# Designing a minibinder against a DUF7723 protein

The target is a DUF7723 domain-containing protein from Eubacteriales.

Target sequence: MQLDIKDVADAADMIINGYAYTQEGKYIRILNLNRPNHAAVIYDDKIVETNMDDIENQIVLDYYLNNKQFMED

Starting binder sequence: MLKATFEFVLDNVGGKLPLEIVEEFTELTLKYGYTIVFKKPKKKEKGKEKIVARVIIQSKDGNLKEEYNVLERLKKIAKEILKKLQ

All structures here are computed models of target and binder, and all binding outcomes are predicted rather than measured.

## 1. Val37Phe

Does the Val37Phe candidate retain, exceed or fall short of the binding of its parent, the best design so far?

Result: It is predicted to fall short. In the starting binder, Val37 on strand 2 rests against target Met14 and Ile16. With phenylalanine, no reliable complex emerges, perhaps because the ring is too bulky.

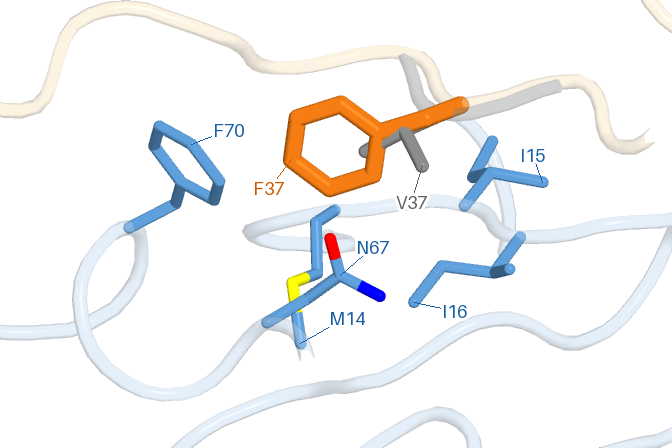
Val37Phe near target Met14, Ile16 and Phe70, with the old side chain gray, the new one orange and target residues blue. These views use one predicted model apiece and draw its polar contacts as dashes; some don't hold up in repeat predictions, and the text doesn't count them.

## 2. Ile36Val+Lys40Tyr

Would Ile36Val+Lys40Tyr hurt how this binder sticks to the target?

Result: Yes, it is predicted to hurt. On binder strand 2, Ile36 and Lys40 pair their backbones with target Asn17 and Asp13, respectively, and Lys40 forms a salt bridge with target Asp10. The candidate's placement is uncertain. Losing the charge is a plausible cause, but neither mutation is tested alone.

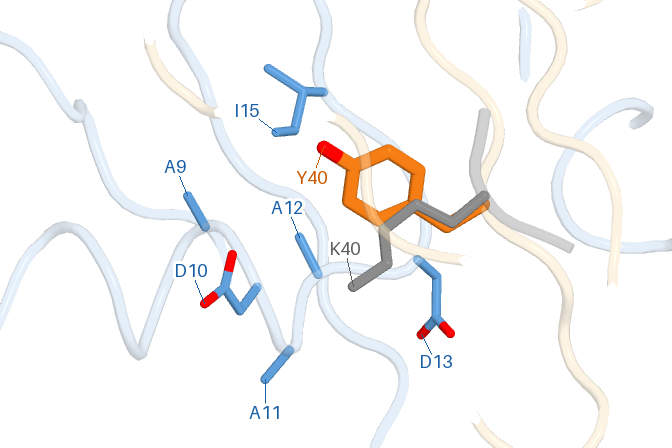
Lys40Tyr near target Asp10 and Asp13.

## 3. Arg54Asp

What is the verdict on Arg54Asp?

Result: Detrimental, by prediction. Binder Arg54, on strand 3, lies against target Phe70. Aspartate, short and negative, probably suits that ring less well, and no dependable binding arrangement is found.

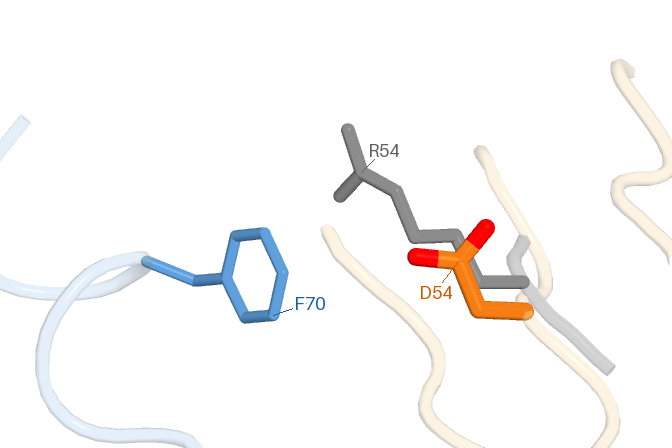
Arg54Asp beside target Phe70.

## 4. Lys42Phe

What binding outcome is expected for Lys42Phe?

Result: Likely impaired relative to the parent. Lys42, on binder strand 2, contacts target Asp73. Phenylalanine offers that acid no complementary charge, which may explain why the candidate cannot be placed reliably.

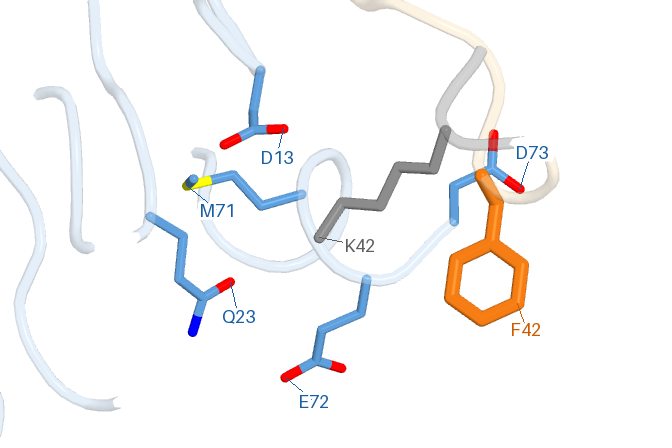
Lys42Phe near target Asp13, Glu72 and Asp73.

## 5. Leu30Tyr+Lys39Leu

Weaker or stronger: the binder with Leu30Tyr+Lys39Leu?

Result: Weaker, as modeled. Binder Leu30, on helix 1, touches target Asn17, while binder Lys39, on strand 2, hydrogen-bonds to the backbone of target Phe70. A leucine side chain cannot make that bond, but without a trustworthy complex the cause stays open.

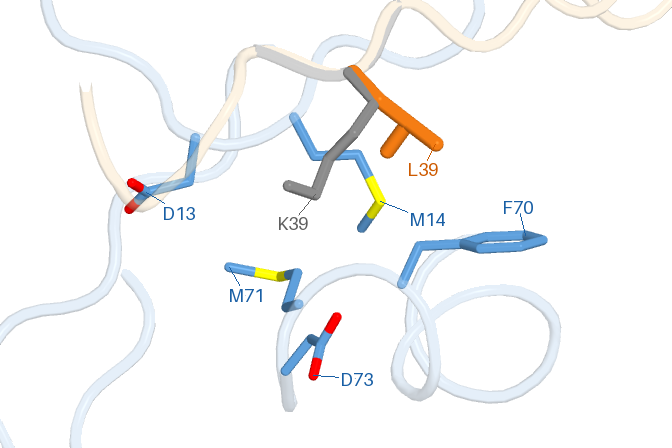
Lys39Leu near target Asp13, Phe70 and Asp73.

## 6. Phe38Leu

Does Phe38Leu match, exceed or fall short of the parent's binding?

Result: It is expected to fall short. Phe38, on binder strand 2, both pairs backbones with target Ile15 and presses against it. Leucine leaves the complex unresolved, possibly because it provides less hydrophobic surface.

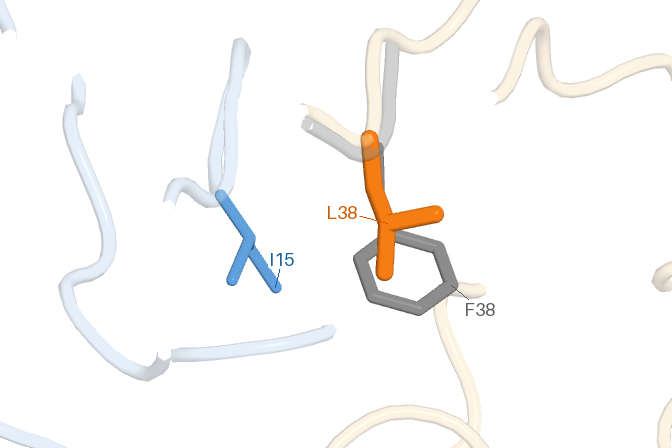
Phe38Leu beside target Ile15.

## 7. Tyr34Arg

Would Tyr34Arg hurt the binder's hold on the target?

Result: Yes, the prediction is that it would. Binder Tyr34 sits in a loop and only grazes target Asn17. That faint contact does not explain why arginine leaves the binding position uncertain.

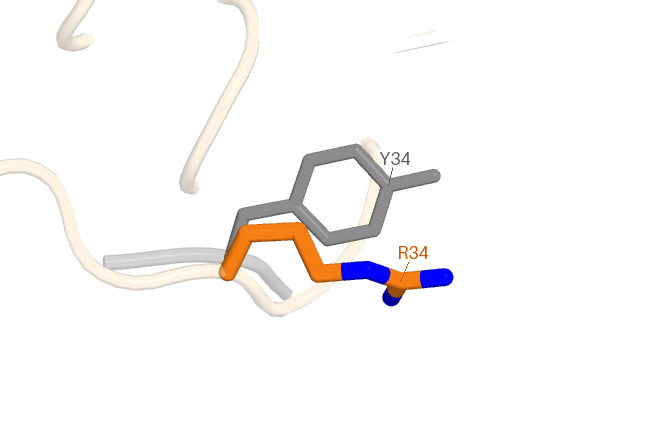
Tyr34Arg, with no target residue close enough to draw.

## 8. Tyr34Ser+Lys42Leu

What is the verdict on Tyr34Ser+Lys42Leu?

Result: Predicted to be detrimental. The binder loses a loop ring near target Asn17 and, again, the lysine beside target Asp73. No convincing complex forms. A hydrophobic side chain may be unwelcome near that acid, though either mutation could be responsible.

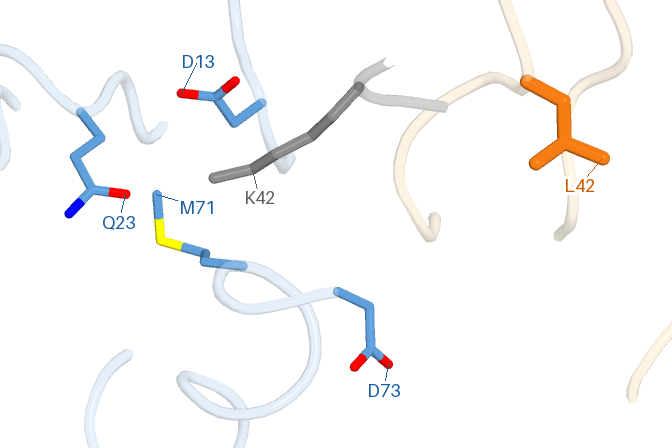
Lys42Leu, laid onto the parent's pose, near target Asp13 and Asp73.

## 9. Phe38Met

How is Phe38Met expected to bind relative to the parent?

Result: Binding is likely impaired. Like leucine, methionine yields no reliable complex. Two hydrophobic substitutes now suggest that the flat ring matters, either for covering target Ile15 or for supporting the binder's strand.

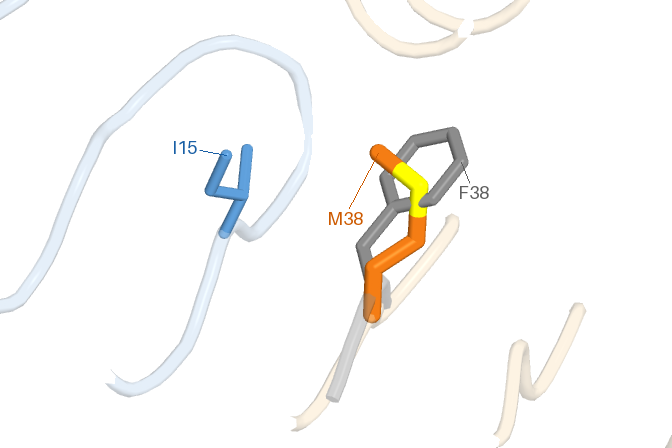
Phe38Met beside target Ile15.

## 10. Pro41Lys

Weaker or stronger: the binder with Pro41Lys?

Result: Far stronger, by prediction. Pro41, on binder strand 2, has no consistent target contact, whereas lysine forms a salt bridge with target Asp73.

The surrounding interface shifts too. Binder Lys39 gains a hydrogen bond to the backbone of target Asp13, while binder Ile56 meets target Phe70 and binder Gln58 hydrogen-bonds to target Asn67. Some packing against target Met14 and Asn17 is lost, as is binder Lys40's backbone pairing with Asp13. Both the new charge and the removal of a proline, which fits strands poorly, may contribute. This candidate becomes the parent.

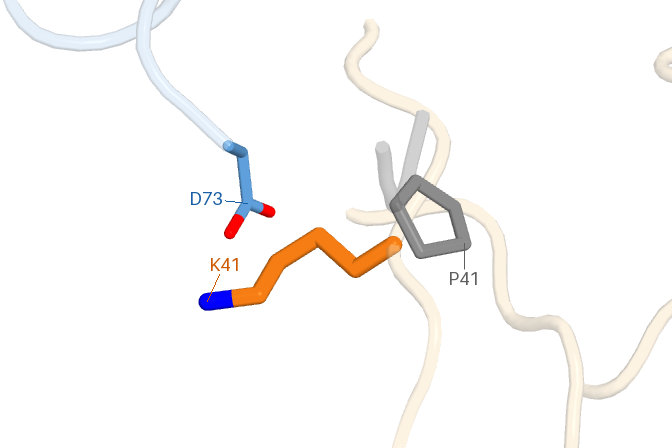
Pro41Lys beside target Asp73.

## 11. Glu23Leu

Does Glu23Leu retain, exceed or fall short of the new parent's binding?

Result: It is predicted to exceed it. Glu23, on binder helix 1, has no stable partner on the target. Leucine settles against target Leu33, which binder Leu19 now reaches too. The enlarged hydrophobic patch apparently outweighs a lost hydrogen bond from binder Lys40 to the backbone of target Asp10. The mutation is carried forward.

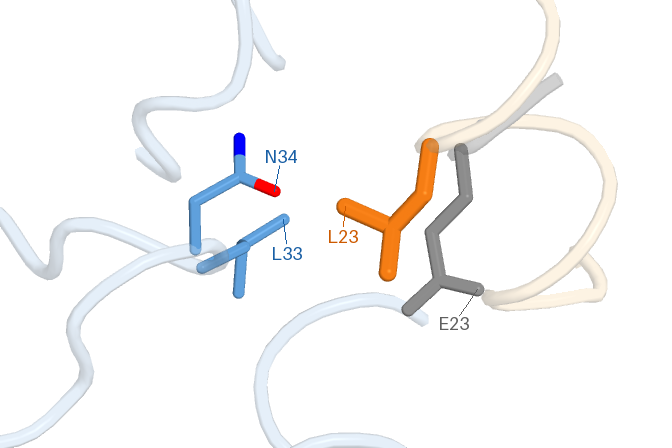
Glu23Leu near target Leu33 and Asn34.

## 12. Leu17Val

Would Leu17Val hurt how this binder sticks?

Result: Yes, it is predicted to hurt greatly. The backbone of binder loop residue Leu17 hydrogen-bonds to target Asp10, which valine only brushes. Although hydrogen bonds appear elsewhere, contacts are lost, including that of binder Leu23 with target Leu33. Valine branches close to the backbone and may reshape the loop.

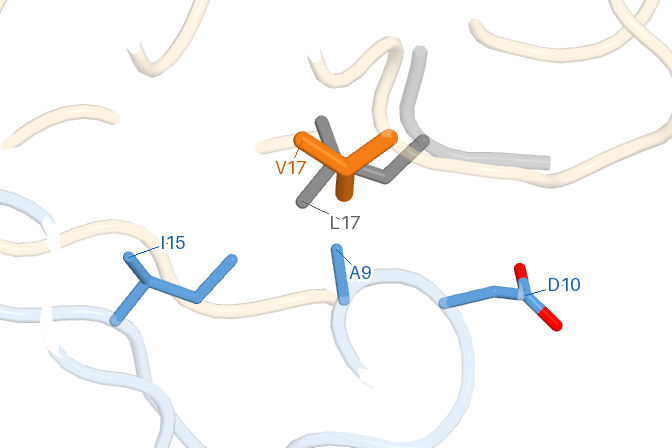
Leu17Val near target Ala9, Asp10 and Ile15.

## 13. Gly15Lys+Lys41Asn

What is the verdict on Gly15Lys+Lys41Asn?

Result: Highly detrimental, as modeled. The binder loses a flexible loop glycine that skims target Asp10, along with the charge that pairs with target Asp73. Either loss could explain why its placement becomes uncertain.

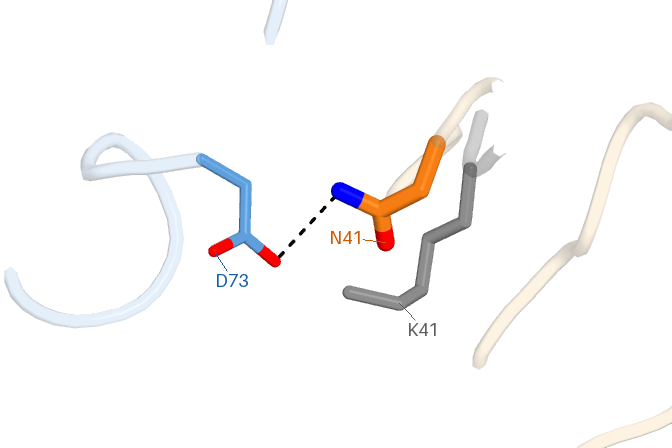
Lys41Asn beside target Asp73.

## 14. Leu30Met

What binding outcome is expected for Leu30Met?

Result: Likely comparable to the parent. From binder helix 1, methionine leans on target Asn17 as leucine does, so these similarly sized side chains seem interchangeable. The parent keeps Leu30.

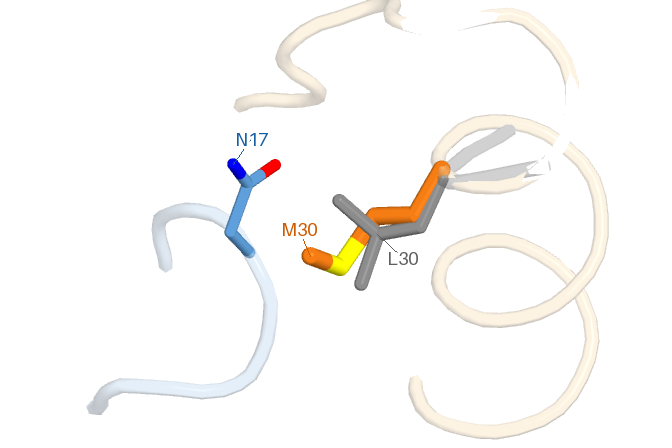
Leu30Met beside target Asn17.

## 15. Lys41Val+Ile56Lys

Weaker or stronger: the binder with Lys41Val+Ile56Lys?

Result: Weaker, by prediction. Binder Val41 hardly reaches target Asp73, and the salt bridge is gone. On binder strand 3, Lys56 keeps the contact with target Phe70 and hydrogen-bonds to target Asn67, but binder Gln58 loses its own bond there. The missing salt bridge is a likely contributor, though it is not isolated.

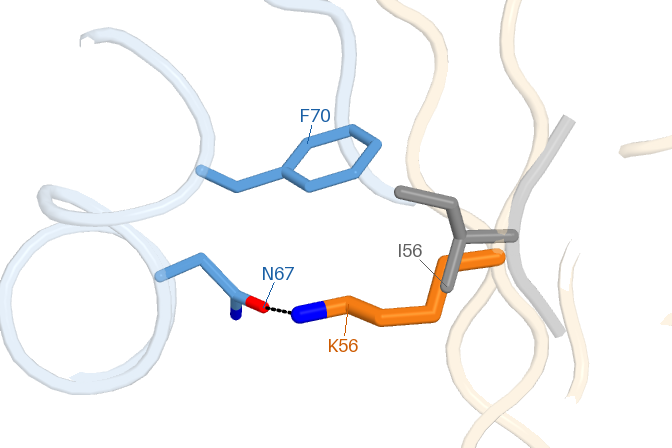
Ile56Lys near target Asn67 and Phe70.

## 16. Lys39Phe

Does Lys39Phe retain, exceed or fall short of the parent's binding?

Result: It is predicted to fall far short. Binder Lys39 hydrogen-bonds to the backbones of target Asp13 and Phe70 and touches target Asp73. Phenylalanine merely rests against Phe70, and binder Leu17, Leu23 and Val37 each lose a contact, despite gains elsewhere. The site appears to need a hydrogen-bond donor, consistent with the earlier candidate containing Lys39Leu.

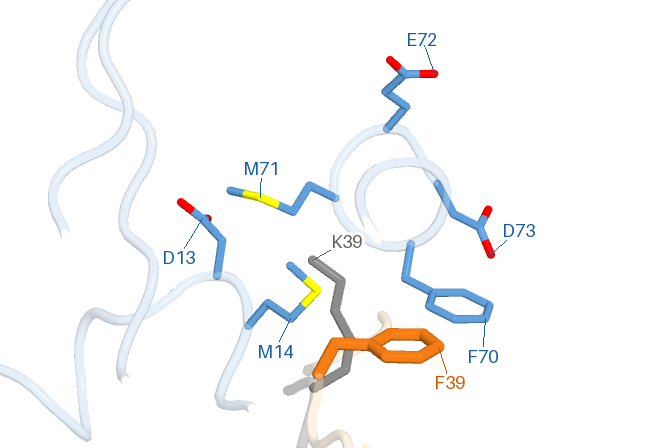
Lys39Phe near target Asp13, Phe70 and Asp73.

## 17. Leu17Tyr+Ile56Trp

Would Leu17Tyr+Ile56Trp hurt the binder's grip?

Result: Yes, a large loss is predicted. Binder Tyr17 keeps the backbone bond to target Asp10 and adds contacts with target Ala9 and Ile15, while binder Trp56 still meets target Phe70. However, binder Lys39 and Lys41 both lose hold of target Asp73. One or both larger rings may shift the binder away from that acid.

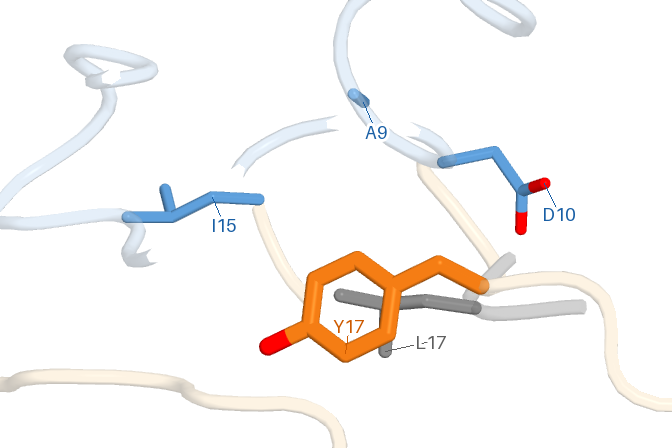
Leu17Tyr near target Ala9, Asp10 and Ile15.

## 18. Lys16Arg+Tyr34Met

What is the verdict on Lys16Arg+Tyr34Met?

Result: Beneficial, by prediction. Binder loop residue Lys16 simply lies against target Asp10. Arginine keeps that contact, and its broad charged group forms salt bridges with target Asp7 and Asp10. Binder Lys40 also regains its bond to the Asp10 backbone. Binder Met34, like tyrosine, only skims target Asn17. The contacts point toward arginine, but neither mutation is tested alone, and both are kept.

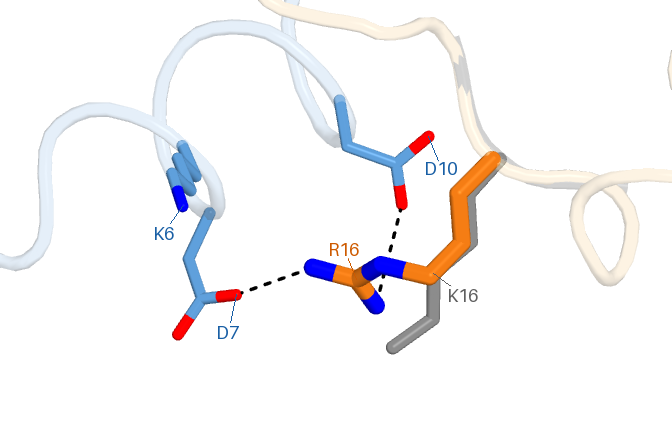
Lys16Arg near target Lys6, Asp7 and Asp10.

## What the target wants from a binder

The best design carries Lys16Arg+Glu23Leu+Tyr34Met+Pro41Lys and is predicted to bind far better than the start, with a confidently modeled interface.

Final binder sequence: MLKATFEFVLDNVGGRLPLEIVLEFTELTLKYGMTIVFKKKKKKEKGKEKIVARVIIQSKDGNLKEEYNVLERLKKIAKEILKKLQ

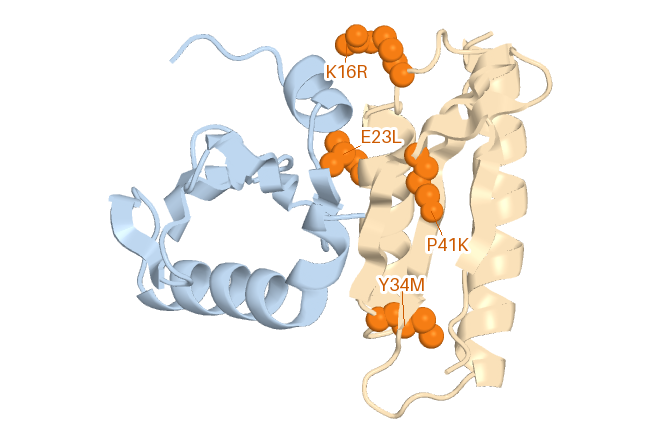
The final complex, with the target pale blue, the binder pale orange and side chains that differ from the start as orange spheres.

The predictions favor a binder strand whose Ile36 and Phe38 pair backbones with target Asn17 and Ile15, with a compact Val37 between them and the aromatic ring retained at 38. Hydrophobic side chains surround this pairing: binder Leu19 and Leu23 cover target Leu33, binder Val22 meets target Ile15, and binder Val37 and Ile56 meet target Phe70.

They also favor positive side chains near the target's acids. Binder Arg16 pairs with target Asp7 and Asp10, binder Lys40 also pairs with Asp10, and binder Lys39 donates hydrogen bonds to the target backbone. Lysine at binder position 41 brings the largest predicted gain, although its salt bridge with target Asp73 is not among the final model's clear contacts.

The predictions argue against hydrophobic replacements for binder lysines 39 and 42, phenylalanine at 37, valine at 17, arginine at 34 and aspartate at 54. Larger rings at 17 and 56 together are also disfavored, a reminder that added local contact can come at the expense of the wider interface.